# Designing a minibinder for AP-4-A phosphorylase

Target, AP-4-A phosphorylase: MRAKGILLTMSERLWAPWRMQYVSTAGKSDTGCIFCIKPAEEQDEVNLIVLRGAQAFAMLNLFPYTSGHLMVAPYRHTGDILSLSDEESLDLWRLMQRCVRVLQQVYQPEGFNIGFNIGRAAGAGIEGHLHLHIVPRWHGDTNFMTTISETRVLPETLDETYRRLKTAFQEEGNDG

Starting minibinder: EVYILQAGLLKRERFEEDGEDYYKLTYALMLEDEDGNVYYENWAFIVRAENVDEIIAAFRLNQ

This is the structural model for those sequences.
């Protein structure tokens, strides 16, 4: 039995006061490996790629656990952590360190969860292509959404996150 | 019928039409069809500004 996330059925009541516009990018063609497809496209802003190294790149997670959730992946399609070259491993580690520095600067999290989910048993969404998760953490963030809903604060959008992180990465490189 | 497995708020754009305030909310969705195939699409929802907090909260609380 596959594990499913939260099931939402779009009802007519959710539709009644609104008009839903279906916007599909070449939709069904996006069923391949996103870590192969997106870095090969020259559209980093659309694809939410915040940083490119020689062997690896960093992009925003579309379904973030917390604000600023990033992923660092090698360009090469491999799910085997033992297959990474020294050059790939070093670049992946260096990009991770830069991501942590920038996330600290932008969000001031209280900590991080950093790691791979390898294999379906560990919850990997894409088993065939390694990706290192970098998840900023705050005390009590498991209930963060309920608190925000009660105060009516509009959450940050992914395009806002992209702009903030991209600016911070560019400034880091200029100072560097 | 499709099921929304995960949703991420990509963009929020305010506009006015006929004296009423609206938001266009663009979500990246992870979807599952009735055959169990998982796929990804972006959906846009046009909502009145007075309803926007309710809609965003509904997507967040059901994740």
């Amino acid at each position: 039995m596959r594990a499913k996330g939260i099931l939402l059925t779009m009802s007519e009541r959710l539709w009644a006061p609104w008009r839903m516009q279906y916007v599909s990018t070449a939709g069904k063609s996006d069923t391949g490996c996103i870590f192969c497809i997106k870095p090969a496209e020259e559209q980093d802003e659309v694809n939410l790629i915040v940083l490119r190294g020689a062997q690896a790149f960093a992009m925003l997670n579309l379904f973030p656990y917390t604000s600023g959730h990033l992923m660092v992946a090698p360009y090469r399609h491999t799910g085997d952590i033992l297959s990474l070259s020294d050059e790939e491993s070093l670049d992946l580690w260096r990009l991770m360190q830069r991501c942590v520095r920038v996330l600290q600067q932008v969000y001031q999290p209280e900590g991080f969860n950093i790691g791979f989910n390898i294999g379906r048993a560990a919850g990997a969404g894409i088993e065939g292509h390694l990706h290192l998760h970098i998840v900023p953490r705050w005390h009590g963030d498991t209930n963060f959404m309920t608190t925000i809903s009660e105060t009516r604060v509009l959450p940050e959008t992914l395009d806002e996150t992209y702009r903030r992180l991209k600016t911070a990465f560019q400034e880091e490189g200029n100072d560097g | 019928e499709v099921y929304i497995l995960q949703a991420g708020l990509l963009k929020r754009e305010r506009f006015e039409e006929d004296g009423e305030d609206y938001y266009k909310l663009t979500y990246a969705l992870m979807l599952e069809d009735e055959d169990g195939n998982v796929y990804y699409e972006n959906w846009a929802f046009i909502v009145r500004a007075e309803n926007v907090d309710e809609i965003i909260a509904a997507f967040r609380l059901n994740q």

All structures and outcomes here come from computational prediction and assessment of the interface, not from measurement.

## The binder's sheet and its surroundings

Problem: A candidate carries Y40S and D53Y. Binder Y40, on strand 3, rests against target F63, and D53, on the helix, forms a salt bridge with target R152. True or false: predicted binding differs little from that of the parent, the best design so far?

Solution: False; it deteriorates sharply, so the parent stays. No reliable complex emerges. Losing an aromatic contact or crowding position 53 could each be responsible.

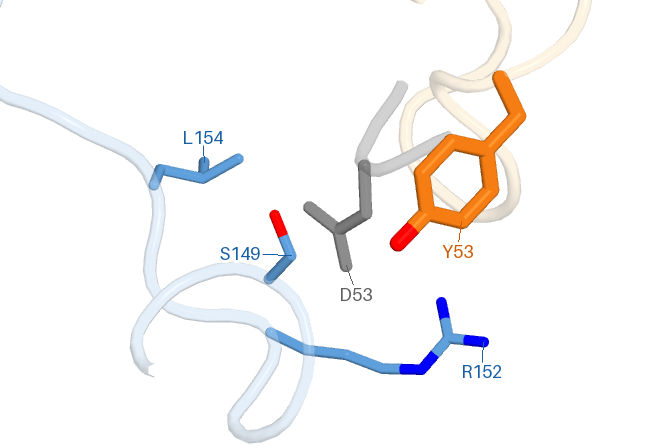
D53Y overlaid on the parent's pose near S149, R152 and L154, with the old side chain gray, the new one orange and target residues blue. Throughout, dashed lines are the polar contacts of just the one model drawn; the text follows the consensus of the predictions, so the two can differ.

Problem: Binder L10, on strand 1, contacts target L158 and makes backbone hydrogen bonds with L158 and D159, while E32 and G36 have no lasting partners. Is L10T with E32A and G36A a predicted improvement or a regression?

Solution: A large regression, with no dependable placement. Threonine may cover L158 poorly, though the other mutations could disturb the fold.

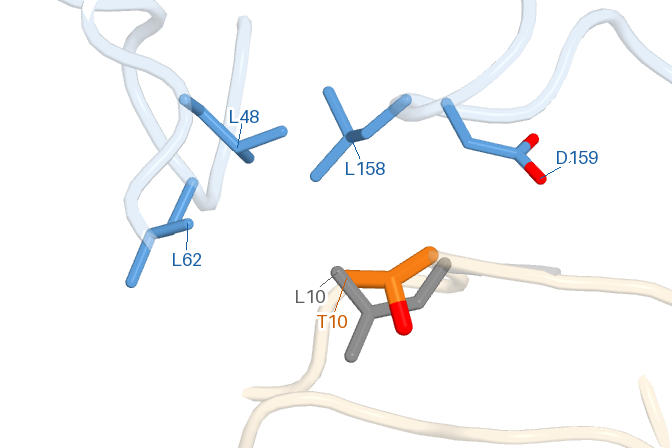
L10T beside target L48, L62, L158 and D159.

Problem: Binder Y39, on strand 3, grazes target K28. In which direction does Y39F shift predicted affinity?

Solution: Neither; it is likely unchanged, and the parent stays. F39 has no stable partner, the binder repositions, and its F45 leaves target M10. The hydroxyl appears dispensable here.

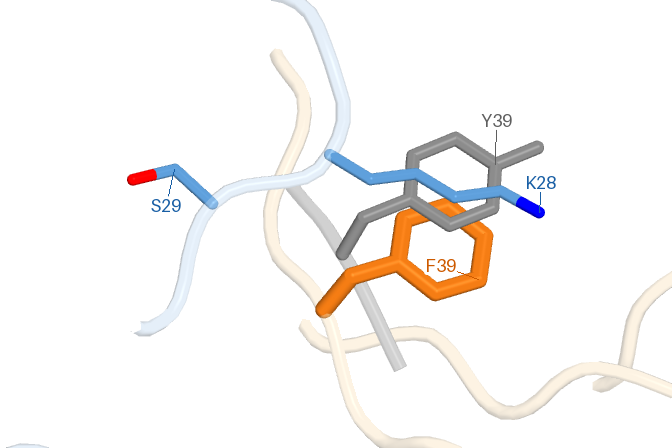
Y39F near target K28 and S29.

Problem: Binder I4 and A44, both on strands, brush target I6 and R19 respectively, and G36 has no regular contact. Up, down or flat: predicted binding after I4H, G36W and A44S?

Solution: Down. The binder's position becomes uncertain. Such faint contacts explain little, so the cost may lie in folding.

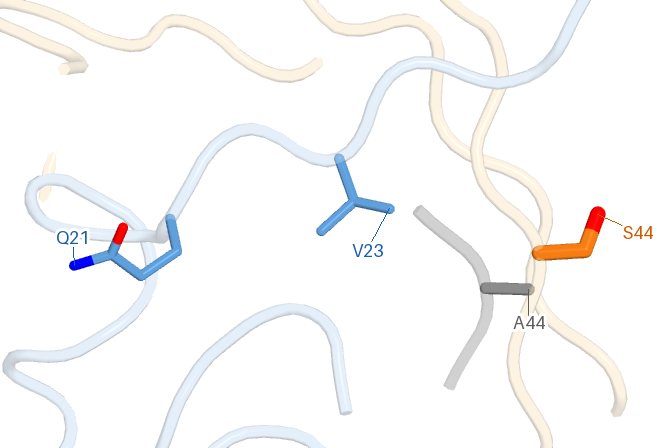
A44S near target Q21 and V23.

Problem: The next candidate combines L5R, L10Q and E41Y. Binder L5 has no lasting partner, L10 pairs with target L158 and D159, and E41 skims target Y22, S24 and K28. True or false: predicted binding changes very little?

Solution: False; it deteriorates greatly, with no trustworthy complex. Polar glutamine may suit L158 badly, but its effect is not isolated.

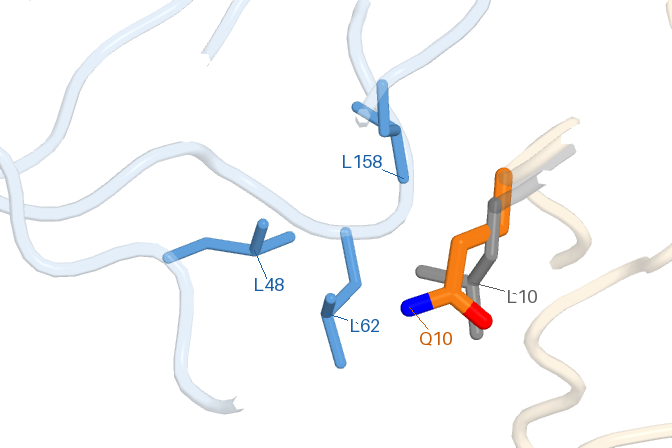
L10Q beside target L48, L62 and L158.

Problem: Binder L10 lies against target L158, while Y23, on strand 2, grazes target L154 and A44 grazes target R19. Is L10F with Y23F and A44L a predicted improvement or a regression?

Solution: Neither; it performs on par and is not kept. F10 preserves the backbone bonds and also reaches target L48. F23 loses its contact, L44 brushes target M20 and Q21, and binder F45 trades target M10 for L7. Position 10 seems to tolerate a larger hydrophobic group.

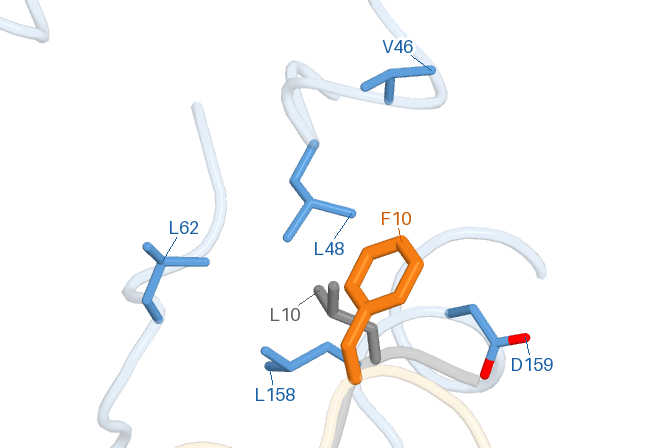
L10F among target V46, L48, L62, L158 and D159.

## The strand edges and the helix

Problem: Binder E41, on strand 3, lightly touches target Y22, S24 and K28, and N51, on the helix, has no consistent partner. Which way do E41D and N51D shift predicted affinity?

Solution: Upward; affinity likely rises, and this candidate becomes the parent. The binder resettles, with D41 grazing target A26 and G27, D51 unpartnered and F45 leaving target M10. These contacts do not explain the gain.

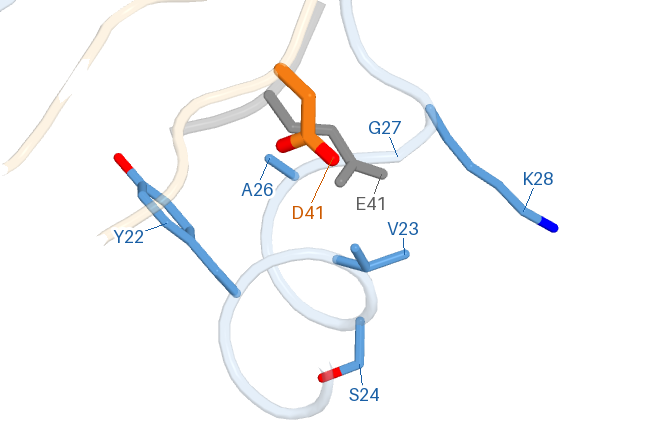
E41D alongside target Y22, V23, S24, A26, G27 and K28.

Problem: Binder Y23 skims target L154, and N62, near the helix end, skims target I6. Up, down or flat: predicted binding after Y23S and N62A?

Solution: Down. A62 settles against I6, but S23 loses contact, and binder R12 gives up both its hydrogen bond to target P155 and its contact with T157. The tyrosine ring may help support that patch.

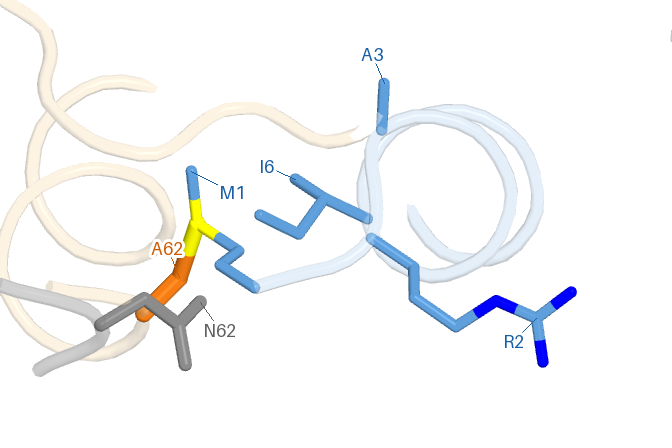
N62A near target M1, R2, A3 and I6.

Problem: Binder L9, on strand 1, leans on target T157 and makes a backbone hydrogen bond with target L158. True or false: L9V barely changes predicted binding?

Solution: False; it deteriorates severely, and no convincing complex forms. Valine is also hydrophobic, so leucine's longer reach or its branching farther from the backbone probably matters.

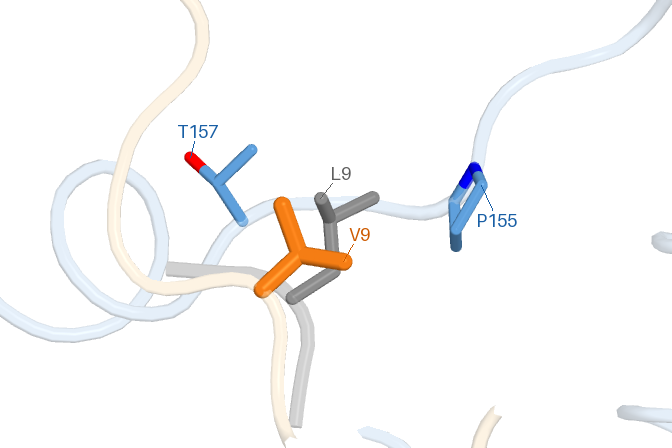
L9V beside target P155 and T157.

Problem: In the current parent, binder D53 only brushes target R152 and L154. Is D53L a predicted improvement or a regression?

Solution: An improvement, and the new parent. L53 nestles against target I148, R152 and L154, while binder V52 gains target L154 and R60 gains target F144. Leucine probably suits this largely nonpolar patch, which includes arginine's hydrocarbon stem, better than a charged group does.

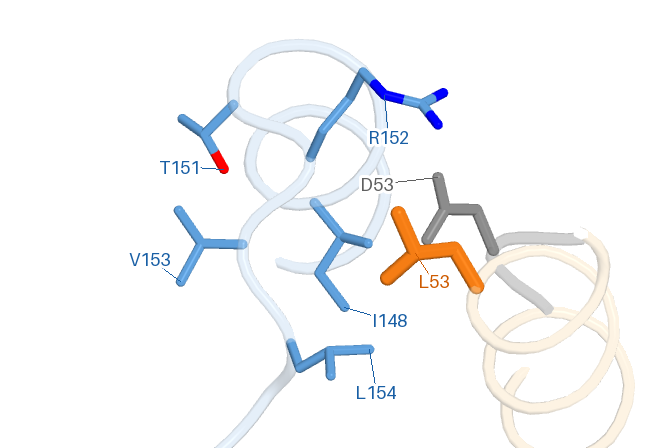
D53L among target I148, T151, R152, V153 and L154.

## Strand 3 and the flanking contacts

Problem: Binder L29 grazes target F63, N42 grazes target V23 and S24, and L61 grazes target M1. In which direction do L29M, N42L and L61M move predicted affinity?

Solution: Downward; affinity likely drops. M29 still brushes F63, M61 has no partner, and the L42 backbone gains hydrogen bonds to target T25. The contacts leave the decline unexplained.

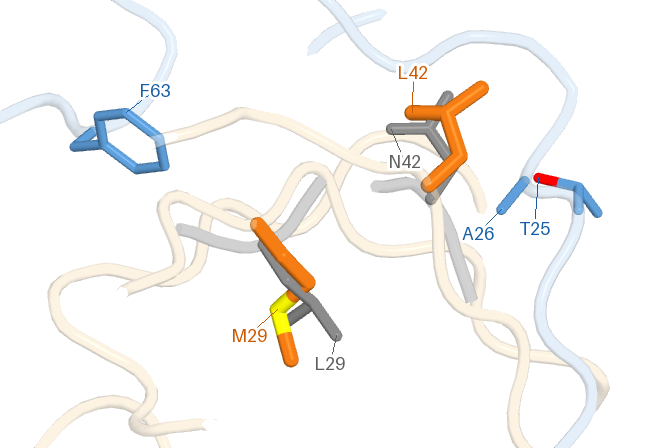
N42L and L29M with target T25, A26 and F63.

Problem: Binder D41 hydrogen-bonds to target S24, N42 skims target V23 and S24, and L53 covers target I148, R152 and L154. Up, down or flat: predicted binding after D41E, N42P and L53D?

Solution: Down. The binder moves, with E41 against target T25 and S29, P42 against target A26 and G27, and further contacts forming along strand 3. However, D53 makes only glancing contact, and binder Y39 and R60 lose target K28 and F144 respectively. Giving up the helpful leucine probably contributes.

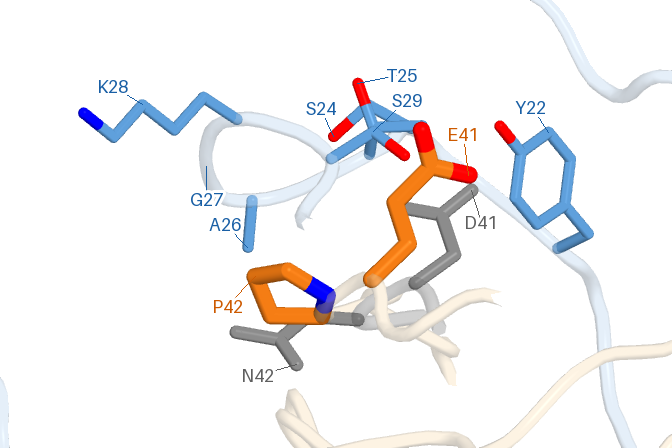
D41E and N42P along the target stretch from Y22 to S29.

Problem: Binder V52, on the helix, contacts target L154, while R14 and K24, on the strands, have no lasting partners. True or false: R14Y, K24R and V52A together hardly change predicted binding?

Solution: False; it improves, and this candidate becomes the parent. Y14 and R24 remain unpartnered, and A52 only grazes L154. Elsewhere, binder F45 meets target Y22, D51 forms a salt bridge with target R19, and R60 hydrogen-bonds to the target's Y65 backbone. The benefit looks indirect and cannot be assigned to one mutation.

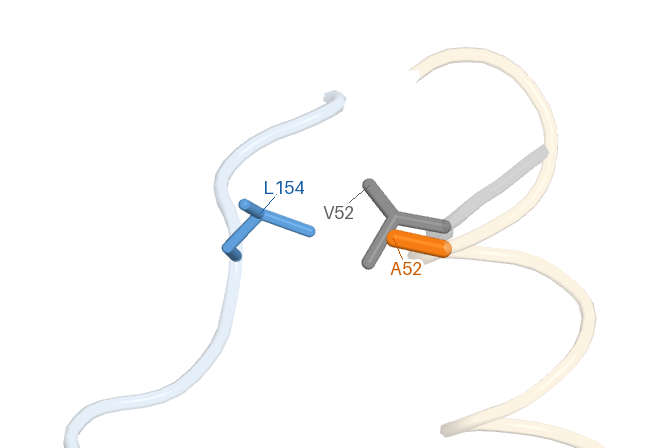
V52A beside target L154.

Problem: Binder N42 now touches target A26, and its backbone hydrogen-bonds with target T25. Is N42I a predicted improvement or a regression?

Solution: A large regression. I42 merely brushes target V23 and S24. As the binder shifts, its L10 and Y40 lose backbone bonds to target L158 and S29 respectively, and K11 leaves target D159. Asparagine may favor a local backbone shape that keeps both sheet edges aligned.

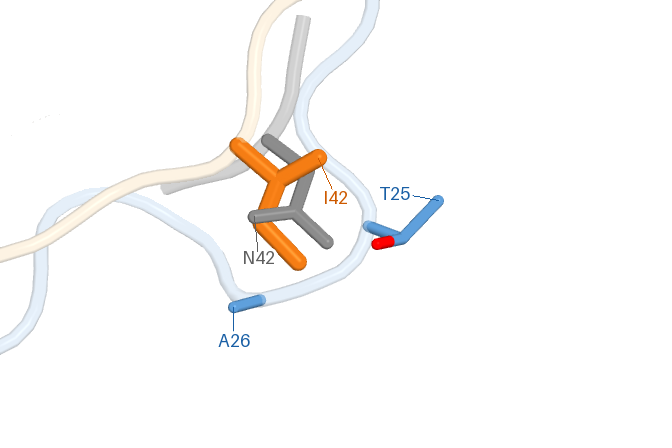
N42I beside target T25 and A26.

Problem: Binder L10 pairs with target L158 and D159. R12 contacts target L154 and T157, hydrogen-bonds to P155 and forms a salt bridge with E160. Y40 bonds to target S29 and touches F63. Which way do L10F, R12I and Y40E shift predicted affinity?

Solution: Downward; affinity likely drops steeply. F10 slips from L158 toward T157, I12 keeps only nonpolar contacts, and E40 turns to target I34 and K38. Since L10F was tolerated in another candidate, the loss of arginine or tyrosine is the likelier cause.

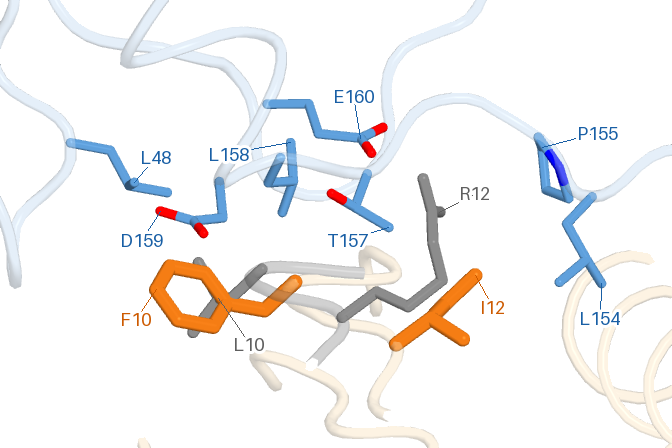
L10F and R12I near target L48, L154, P155 and T157 through E160.

## The helix face and nearby strands

Problem: Binder L53 sits against target I148, R152 and L154, while N62 touches target L7 and hydrogen-bonds to S11. Up, down or flat: predicted binding after L53D and N62D?

Solution: Down, by a wide margin. D53 retains only L154, and D62 moves to target M1. Binder I55 gains target L14, but Y40 and D41 lose hydrogen bonds to the target loop. Charges probably suit these helix sites poorly.

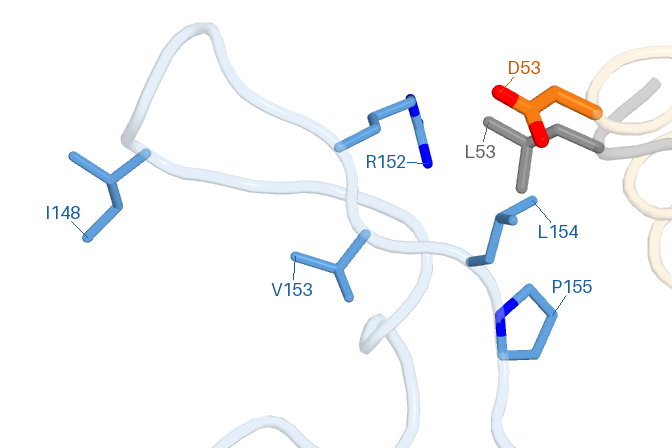
L53D among target I148, R152, V153, L154 and P155.

Problem: Binder N42 engages target T25 and A26, and N62 engages target L7 and S11. True or false: N42S with N62E leaves predicted binding nearly unchanged?

Solution: False; it deteriorates markedly. S42 detaches, and E62 just reaches target M1. Binder F45, D51 and L53 lose target M20, R19 and I148 respectively. Either asparagine could be helping to seat the binder.

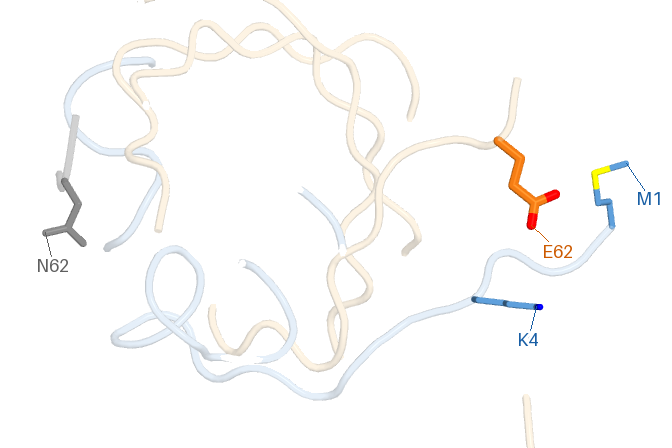
N62E near target M1 and K4, with the parent overlaid on the new pose.

Problem: Binder Y23 contacts target L154, L53 covers target I148, R152 and L154, and I55 rests on target W15 and M20. Is Y23A with L53A and I55N a predicted improvement or a regression?

Solution: A large regression. Neither alanine holds a contact, N55 only skims target M10 and L14, and binder D51 loses its salt bridge. Stripping away so much nonpolar surface probably unseats the helix.

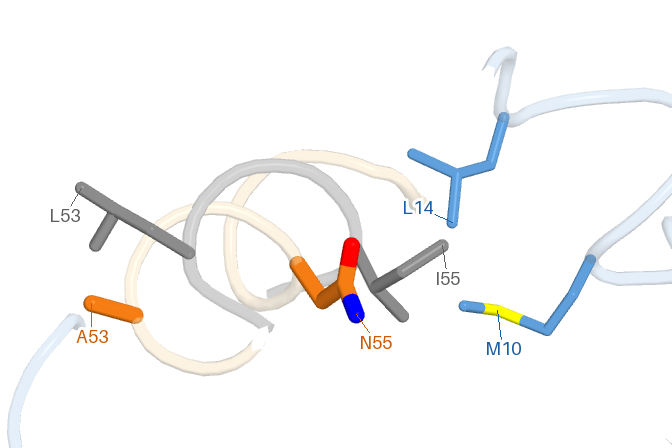
L53A and I55N with target M10 and L14, the parent overlaid on the new pose.

Problem: Binder Y3 grazes target R2, N42 bonds with target T25, and I55 lies against target W15 and M20. In which direction do Y3H, N42L and I55P shift predicted affinity?

Solution: Downward; affinity likely falls sharply, and no reliable complex appears. Proline may break the helix, though replacing N42 could also contribute.

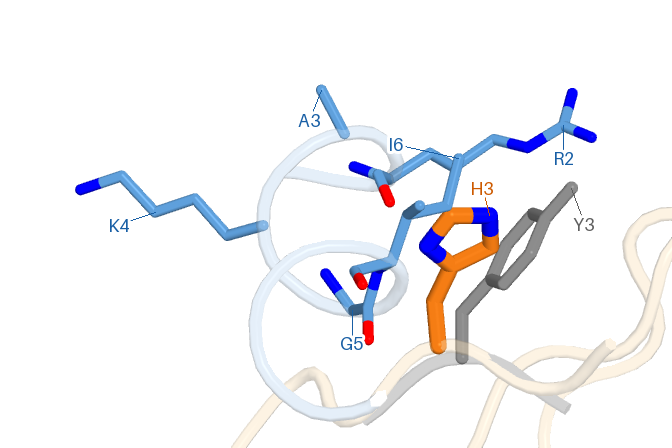
Y3H overlaid on the parent's pose near target R2, A3, K4, G5 and I6.

## What this target wants

The best design carries R14Y, K24R, E41D, N51D, V52A and D53L. Its interface is modelled with confidence, and its predicted binding is far better than that of the starting design.

Final sequence: EVYILQAGLLKREYFEEDGEDYYRLTYALMLEDEDGNVYYDNWAFIVRAEDALEIIAAFRLNQ

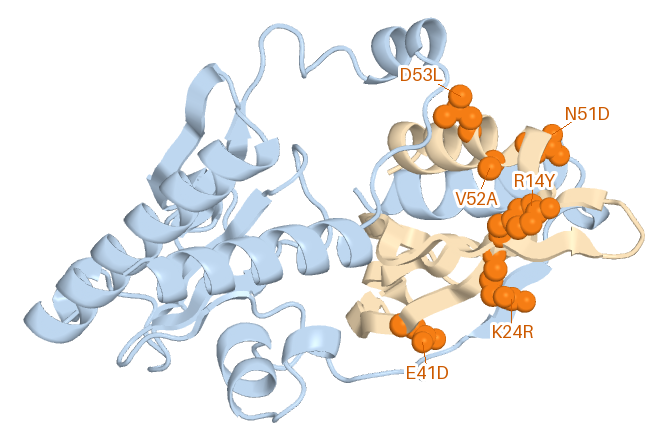
The final complex, with the target pale blue, the binder pale orange and side chains that differ from the start as orange spheres.

The predictions favor a binder that pairs its backbone with the target along two edges. On strand 1, binder L9 and L10 pair with target L158 and D159. Keep leucine at 9 and a sizeable hydrophobic residue at 10. Binder R12 adds a salt bridge to target E160.

On strand 3, binder positions 40 to 46 run along target Q21 to S29. The favored model has aromatic Y40 against target F63, short D41 bonding to target S24 and G27, asparagine at 42, and aromatic W43 and F45 against target Y22.

On the helix, the predictions favor leucine at 53 against target I148, R152 and L154. They also support, less directly, hydrophobic I55 against target W15 and M20, acidic D51 opposite target R19, and neutral, polar N62 beside target S11.

The clearest mutations to avoid are L9V and N42I, each predicted to be very costly on its own. Aspartate at 53 is also less favored than leucine. Evidence from combined mutations further cautions against polar residues at binder position 10, small ones at 23, losing R12 or Y40, asparagine or proline at 55, and acids at 62.